Interviewer: The target is transcription elongation factor NusA from the Asgard group, possibly just one domain of it, and the binder is a 92-residue minibinder.
Target sequence: MRTVMKLPICVFCAQTGMLCKDCKTKLASGEIDQIDVEIAKEAVKFEKNNPTASDVVILETIKRPNRILIKVNPGDKKELTGDGKSLAQRLEERLGKKVIFFEKGTEKRTLIDIAFKPAIITGINTVFLPLRSAKPGKSSIEEETVIVLDKEEESKLPEPVKDVKKLVKKLTDEEIRVQFR
Starting binder sequence: DRAEEIYRLALEVLKRFGLSEEELEDFRRNRERYLEIAREYKALPPEEKREKREQFPEEEREMVMVLNGIMDHAEDGKPEQFEELKREFLGN

Co-folded model of the target and the binder:
Amino acid sequence: MRTVMKLPICVFCAQTGMLCKDCKTKLASGEIDQIDVEIAKEAVKFEKNNPTASDVVILETIKRPNRILIKVNPGDKKELTGDGKSLAQRLEERLGKKVIFFEKGTEKRTLIDIAFKPAIITGINTVFLPLRSAKPGKSSIEEETVIVLDKEEESKLPEPVKDVKKLVKKLTDEEIRVQFR
Amino acid sequence: DRAEEIYRLALEVLKRFGLSEEELEDFRRNRERYLEIAREYKALPPEEKREKREQFPEEEREMVMVLNGIMDHAEDGKPEQFEELKREFLGN
Repeated sequence: MRTVMKLPICVFCAQTGMLCKDCKTKLASGEIDQIDVEIAKEAVKFEKNNPTASDVVILETIKRPNRILIKVNPGDKKELTGDGKSLAQRLEERLGKKVIFFEKGTEKRTLIDIAFKPAIITGINTVFLPLRSAKPGKSSIEEETVIVLDKEEESKLPEPVKDVKKLVKKLTDEEIRVQFR
Repeated sequence: DRAEEIYRLALEVLKRFGLSEEELEDFRRNRERYLEIAREYKALPPEEKREKREQFPEEEREMVMVLNGIMDHAEDGKPEQFEELKREFLGN
């Protein structure tokens, strides 16, 4: 029995590009979008020449204005490199956007770096702050992660800093503050 | 006949997907069973299709999904899309 990469559309649709009723319904309802369809189509082509990719599981696809982030299981990313063009390269050519695979369990520092690329982070600091609005009779100290970049890097952000912060929250469950120096 | 066209298309789609000769022989030997299963699946309401899809063994699921997709285009789709499918996989 052969295994196949877990995709959001059925094998017929991914192979032919001609959606069945079930997958058309998913598209119409917004459960998937056209980017998901294009990813599946390319993944099936990639898998034919890279059979070890059959065990890869796409856990989530995060669509940003300038790029696409695809979450996979630990160990899956290396199966997407292939002997020639990687799946990421194939998808970049098809979609006209940067495509970045990352694994479940990737270190927070690496995920933050990914969120800010191509802007370069010069520092990550942990700051301990007393809560100014803490309840009477309770004292608490909060940790705050502060991401530092040079002033010139602000124009290199892939999207407005507020949206980069939301992406970091999504990837790491951590709220950050950003400083440009 | 339409059923024969659907079967021949499914066989070619499954070949391109990469089923082994042993798997393809199983599909050929059991063609009427797979066609019947696909017809029953296609007739289900959407909520029931989702549940039924997960009940198929993995290999059988691929065969049924390919047959269902072809049937959707042969019977409910635009004629030019079905003709394009035939041209691509059967060479017509």
What does the binding site look like?

Designer: On the target, it has a greasy center, with V11 and F12 on a helix and C10 and M18 in loops. Around that lie polar Q15 and T16, the flexible start of the chain from M1 to V4, and many lysines, including K21, K26 and K48. The acids D22 and E31 are exceptions. The binder is a bundle of helices. Its helix 4 crosses the center, with V66 and I70 against the target's F12, while D76 pairs with K21. Helix 3 brings K49 to D22 and R50 to E31.

Interviewer: Is any of this measured?

Designer: No. The structures are computed, and each gain or loss in binding is a structure prediction model's rating of that variant's interface. Whether any design really binds is unknown.

Interviewer: The first step is L85N. What does L85 do before the mutation?

Designer: L85 is on the binder's helix 5, packed against the target's F12, T16 and M18. With asparagine there, the design is predicted to bind far worse, so the starting design remains the incumbent. The model finds no dependable placement for the variant, so there are no new contacts to read. The likely reason is that leucine is nonpolar and suits F12 and M18, while asparagine's polar amide does not.

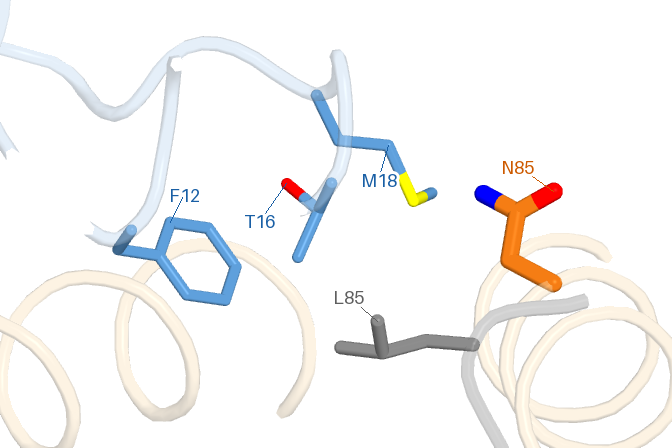
L85N laid onto the earlier design's pose, with the old side chain in gray, the new one in orange and the target's F12, T16 and M18 in blue. In every panel, a dashed line is a polar contact in that particular model; a bond that most other predictions lack is treated as absent in the text.

Interviewer: Next is K42D, on helix 2. Which target residue is nearby?

Designer: The target's K21, which has the same positive charge as K42. On charge alone, an aspartate looks attractive here. Yet the variant is predicted to bind far worse, and the incumbent stays. Again the model gives no trustworthy pose, and the contacts we have don't explain the drop. It is a warning that one nearby charge is not enough to forecast a result.

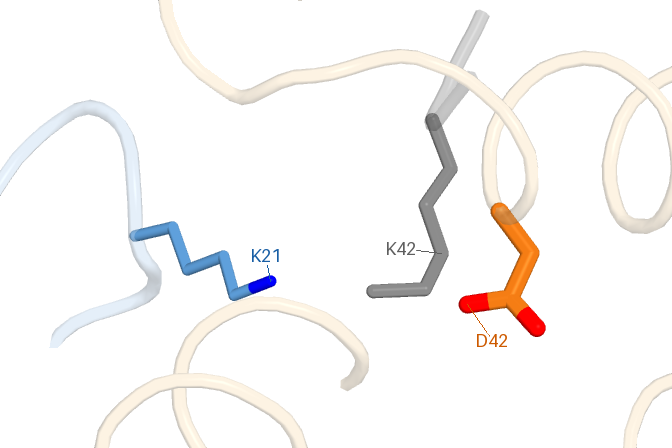
K42D laid onto the earlier design's pose, near the target's K21.

Interviewer: Then E62Q, which removes a charge from helix 4. What is E62 touching?

Designer: Very little: it grazes the target's R2, V4 and V11. Glutamine is predicted to bind about as well as glutamate, so the mutation isn't carried forward. Q62 grazes the same three residues, and F17, elsewhere on the binder, loses its packing on R2. Glutamine is close to glutamate in size, and with contacts this light the charge probably matters little.

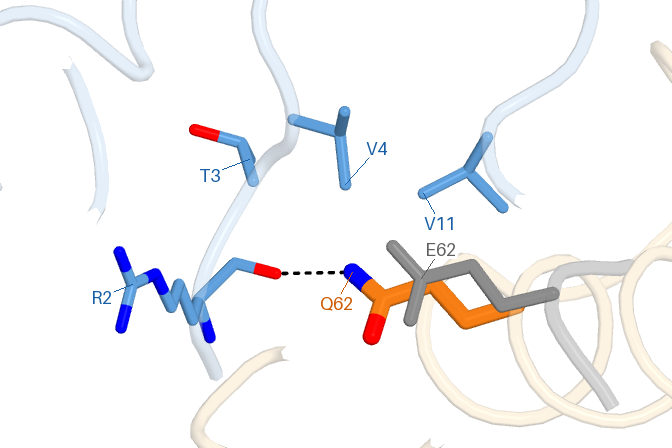
E62Q beside the target's R2, T3, V4 and V11.

Interviewer: F89Q swaps an aromatic ring for a polar chain near the end of helix 5. What does the ring hold?

Designer: F89 packs on one target residue, T16. The glutamine variant is predicted to bind better, and it becomes the new incumbent. Q89 touches T16 only lightly, so the gain doesn't come from more contact. Perhaps a polar side chain simply suits this spot, beside a polar threonine, better than a purely nonpolar ring.

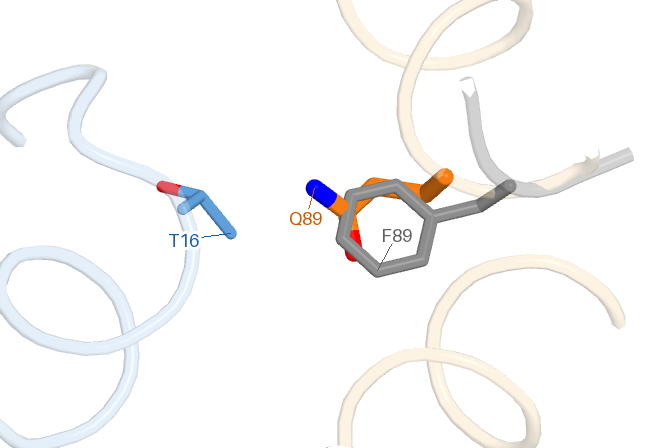
F89Q at the target's T16.

Interviewer: The next step joins two mutations, D72Q+Q81F. Where do they sit?

Designer: D72 is on helix 4, where its side chain hydrogen-bonds to the backbone of the target's K21 and packs against that lysine. Q81, on helix 5, just brushes M18. Together the mutations are predicted to bind far worse, and the incumbent is unchanged. No reliable pose emerges. Losing the negative charge beside K21 may contribute, but the two mutations are never tried apart, so neither can be blamed.

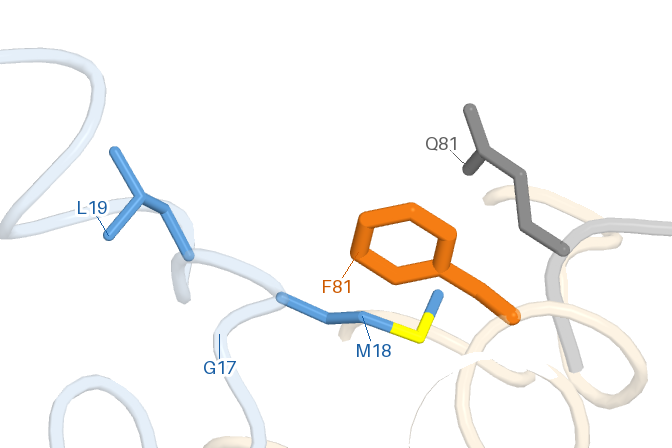
Q81F, from the step D72Q+Q81F, laid onto the earlier design's pose near the target's G17, M18 and L19.

Interviewer: Another pair follows, F17I+E88Q. What do those residues do in the incumbent?

Designer: F17, on helix 1, packs on the target's R2, V4, V11 and V44. E88, on helix 5, has slight contact with T16 and M18. The pair is predicted to bind better, and both mutations carry forward. I17 now packs on V11 and Q15, while the side chain of Q88 hydrogen-bonds to the backbone of T16 and packs on that residue. E62 also gains a hydrogen bond to T3. Isoleucine keeps a nonpolar contact with V11 in a smaller side chain, but the credit can't be divided between the two.

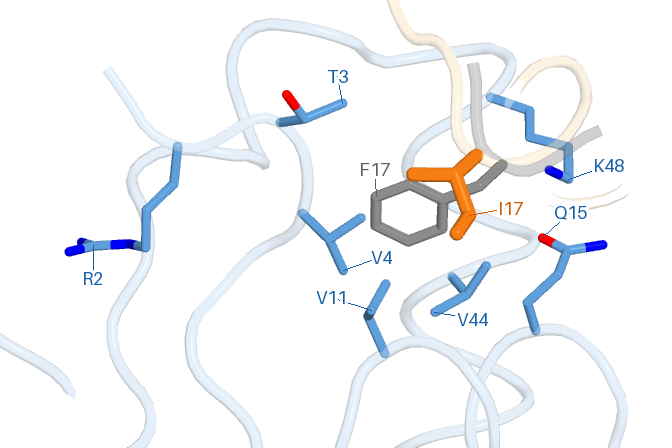
F17I, from the step F17I+E88Q, among the target's R2, T3, V4, V11, Q15, V44 and K48.

Interviewer: M65L trades one greasy side chain for another on helix 4. What is M65 against?

Designer: The target's C10. Leucine is predicted to bind about equally well, so methionine stays in the incumbent. L65 packs on V11 instead of C10, and E62 loses its hydrogen bond to T3. Both side chains are nonpolar and similar in size, which probably explains why the exchange is neutral.

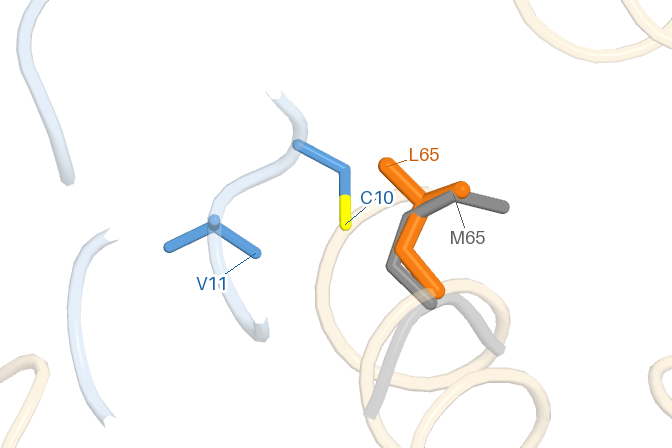
M65L near the target's C10 and V11.

Interviewer: V13M puts a longer side chain on helix 1. What does V13 reach?

Designer: Only the target's T16. M13 reaches further, packing on F12, Q15 and T16, yet its predicted binding is level with the incumbent's, which is kept. There are losses too: R16's backbone hydrogen bond to K48, I17's packing on Q15 and E62's hydrogen bond to T3. The added contact may be offset by those losses.

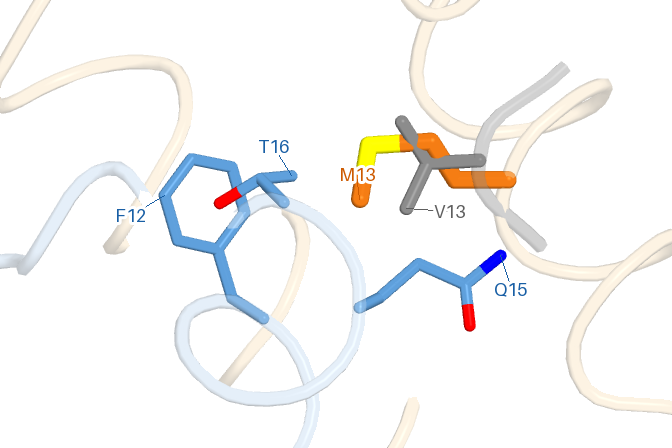
V13M against the target's F12, Q15 and T16.

Interviewer: Q88N shortens one of the side chains that came in with the earlier pair. What is at stake?

Designer: Q88's hydrogen bond to the backbone of the target's T16, and its packing there. The shorter asparagine is predicted to bind neither better nor worse, and the incumbent stands. N88 loses both contacts and merely skims M18. Meanwhile I17 packs on T3, and E62 hydrogen-bonds to T3's backbone. Those new contacts may compensate; either way, the Q88 hydrogen bond doesn't look essential.

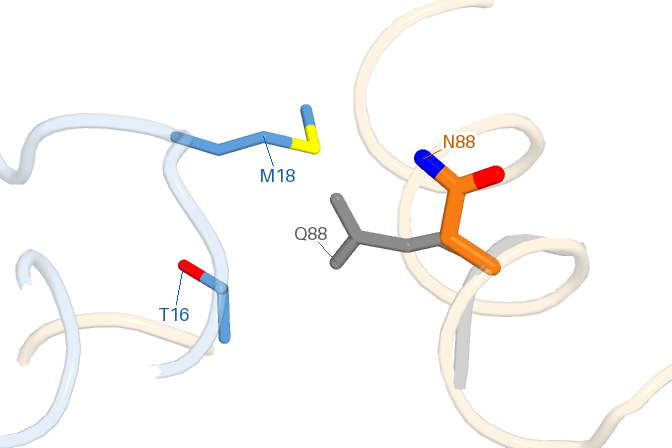
Q88N near the target's T16 and M18.

Interviewer: R16L removes a positive charge from helix 1. What does R16 contribute?

Designer: A hydrogen bond from its backbone, not its side chain, to the target's K48. The leucine variant is predicted to bind about the same, so it isn't adopted. L16 keeps that backbone bond, although Q88 loses its packing on T16. Since the listed contact doesn't use the side chain, it makes sense that changing the side chain has little effect.

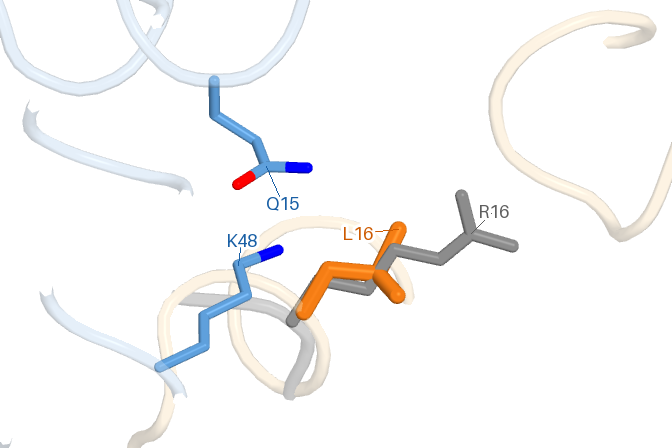
R16L near the target's Q15 and K48.

Interviewer: And R16K, which keeps the charge at that position?

Designer: The starting contact is the same: R16's backbone to the target's K48. Lysine, too, is predicted to match the incumbent without improving on it, so arginine remains. Here the backbone bond is gone and K16 packs on Q15. With leucine and lysine both neutral, this position seems tolerant of side chain and charge alike.

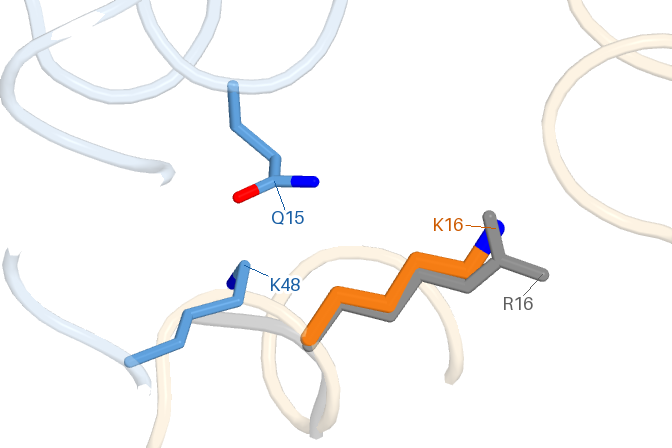
R16K near the target's Q15 and K48.

Interviewer: Q89Y brings an aromatic ring back to the end of helix 5. What does Q89 touch now?

Designer: It packs on the target's T16. Tyrosine is predicted to bind about as well as glutamine, and the incumbent holds. Y89 packs on T16 and hydrogen-bonds to Q15, both side chain and backbone. E62 gains a bond to T3's backbone, but Q88 gives up its hydrogen bond and packing at T16. Unlike phenylalanine, tyrosine carries a polar hydroxyl, which may be why it keeps pace with glutamine.

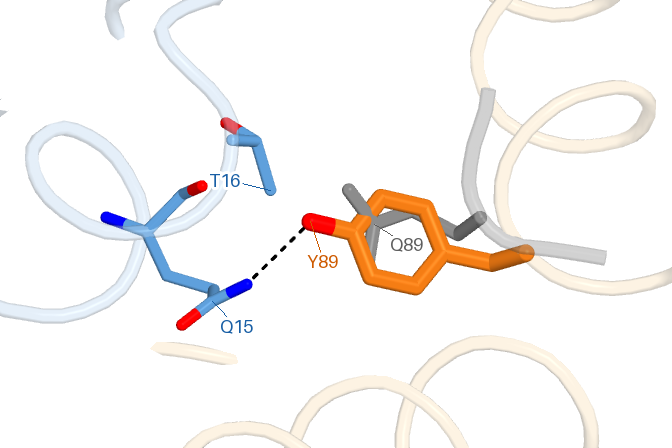
Q89Y beside the target's Q15 and T16.

Interviewer: E62Q returns, now with N68Q. Has anything changed around them?

Designer: Yes. In this incumbent E62 packs on the target's T3 and hydrogen-bonds to it, while N68 lightly meets C20 and D22. Even so, the pair is predicted to bind about the same and isn't kept. Q62 falls back to faint contact with T3, V4 and V11, and Q68 packs on C20. Perhaps one change offsets the other, but the pair can't show that.

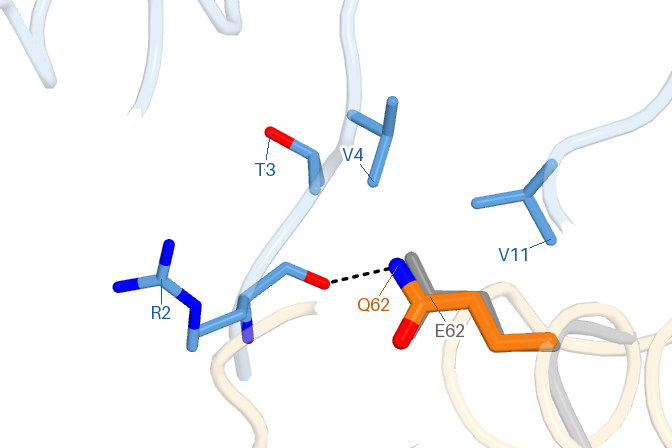
E62Q, from the step E62Q+N68Q, near the target's R2, T3, V4 and V11.

Interviewer: E62V takes the same position from charged to greasy. What would be given up?

Designer: E62's hydrogen bond to the target's T3. Nevertheless, valine is predicted to bind better, and this variant becomes the incumbent. V62 still packs on T3, and neighboring E58 now packs there too and hydrogen-bonds to T3's backbone. Glutamine also removes the charge without helping, so the likelier benefit is valine's small nonpolar side chain, perhaps along with E58's new contacts.

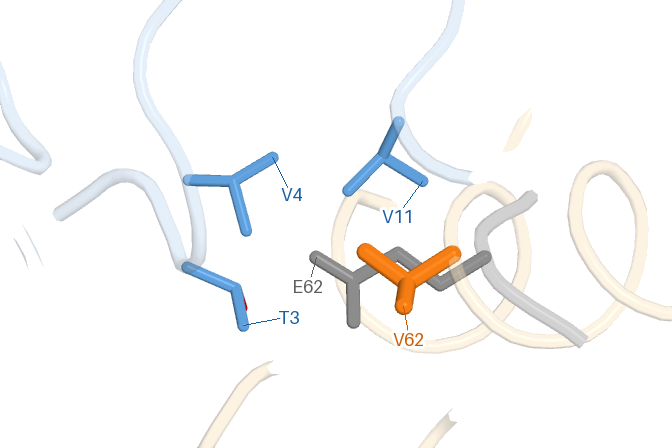
E62V near the target's T3, V4 and V11.

Interviewer: K49R, on helix 3, exchanges one positive residue for another. What is K49's partner?

Designer: The target's D22, through packing and a salt bridge. Arginine is predicted to bind no differently to any clear degree, so lysine stays. R49 keeps both contacts, and R53 adds its own salt bridge to D22. Either positive side chain can pair with the acid, which fits the flat result.

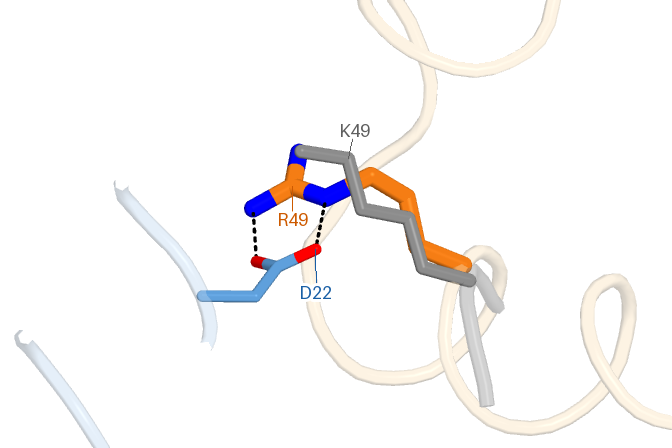
K49R facing the target's D22.

Interviewer: R50K makes a similar exchange one residue along. What surrounds R50?

Designer: It forms a salt bridge with the target's E31 but also sits near K26, a like charge. Lysine is predicted to perform on a par with arginine, and the incumbent is retained. K50 has no lasting contact with the target, while R53 gains a salt bridge to D22. That new pairing may make up for the lost one.

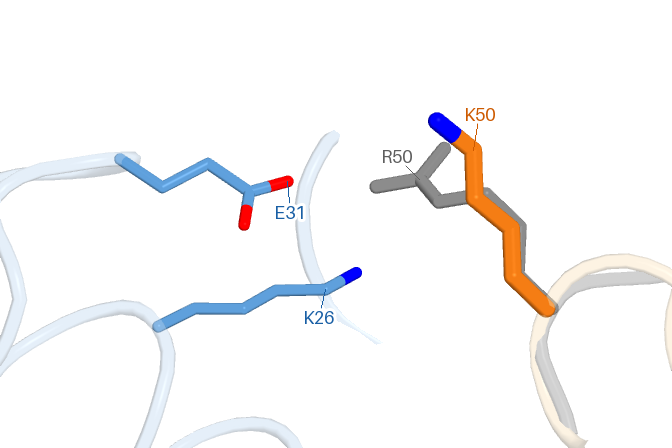
R50K between the target's K26 and E31.

Interviewer: That is the end of the steps. Which design stands?

Designer: The one from the E62V step, which carries F17I, E62V, E88Q and F89Q. It is predicted to bind far better than the starting design.
Final binder sequence: DRAEEIYRLALEVLKRIGLSEEELEDFRRNRERYLEIAREYKALPPEEKREKREQFPEEERVMVMVLNGIMDHAEDGKPEQFEELKRQQLGN

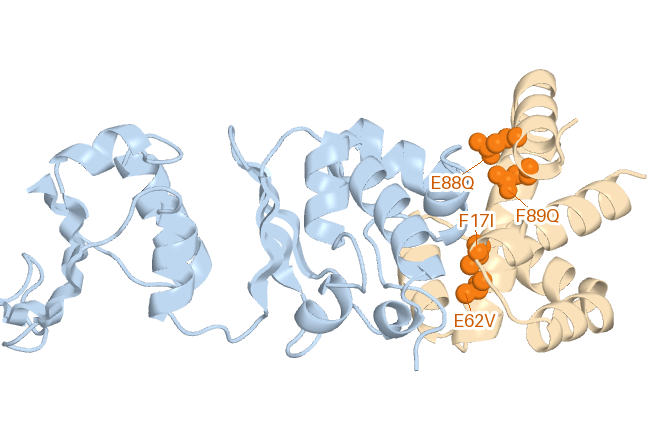
The whole final complex, with the target in pale blue, the binder in pale orange and the side chains that differ from the start as orange spheres.

Interviewer: So what does this target want from a binder?

Designer: The predictions favor a nonpolar core. L85 against F12, T16 and M18 is the clearest case, since asparagine there is costly. V66 and I70 also cover F12, though neither is tested. Position 65 accepts methionine or leucine, and position 13 valine or methionine.

At the edges, the needs differ. By T3, valine at 62 is favored over glutamate, while glutamine brings no gain. By T16, glutamine or tyrosine at 89 looks preferable to phenylalanine. Isoleucine at 17 and glutamine at 88 are favored as a pair, with asparagine at 88 doing about as well.

For charge, a positive residue at 49 suits D22, and lysine or arginine will do. D76 pairs with K21 but is untested. Position 50 also takes either positive residue, and 16 is permissive.

What to avoid is a polar residue at 85, aspartate at 42 even though K21 is near, and D72Q together with Q81F, where the culprit remains unknown.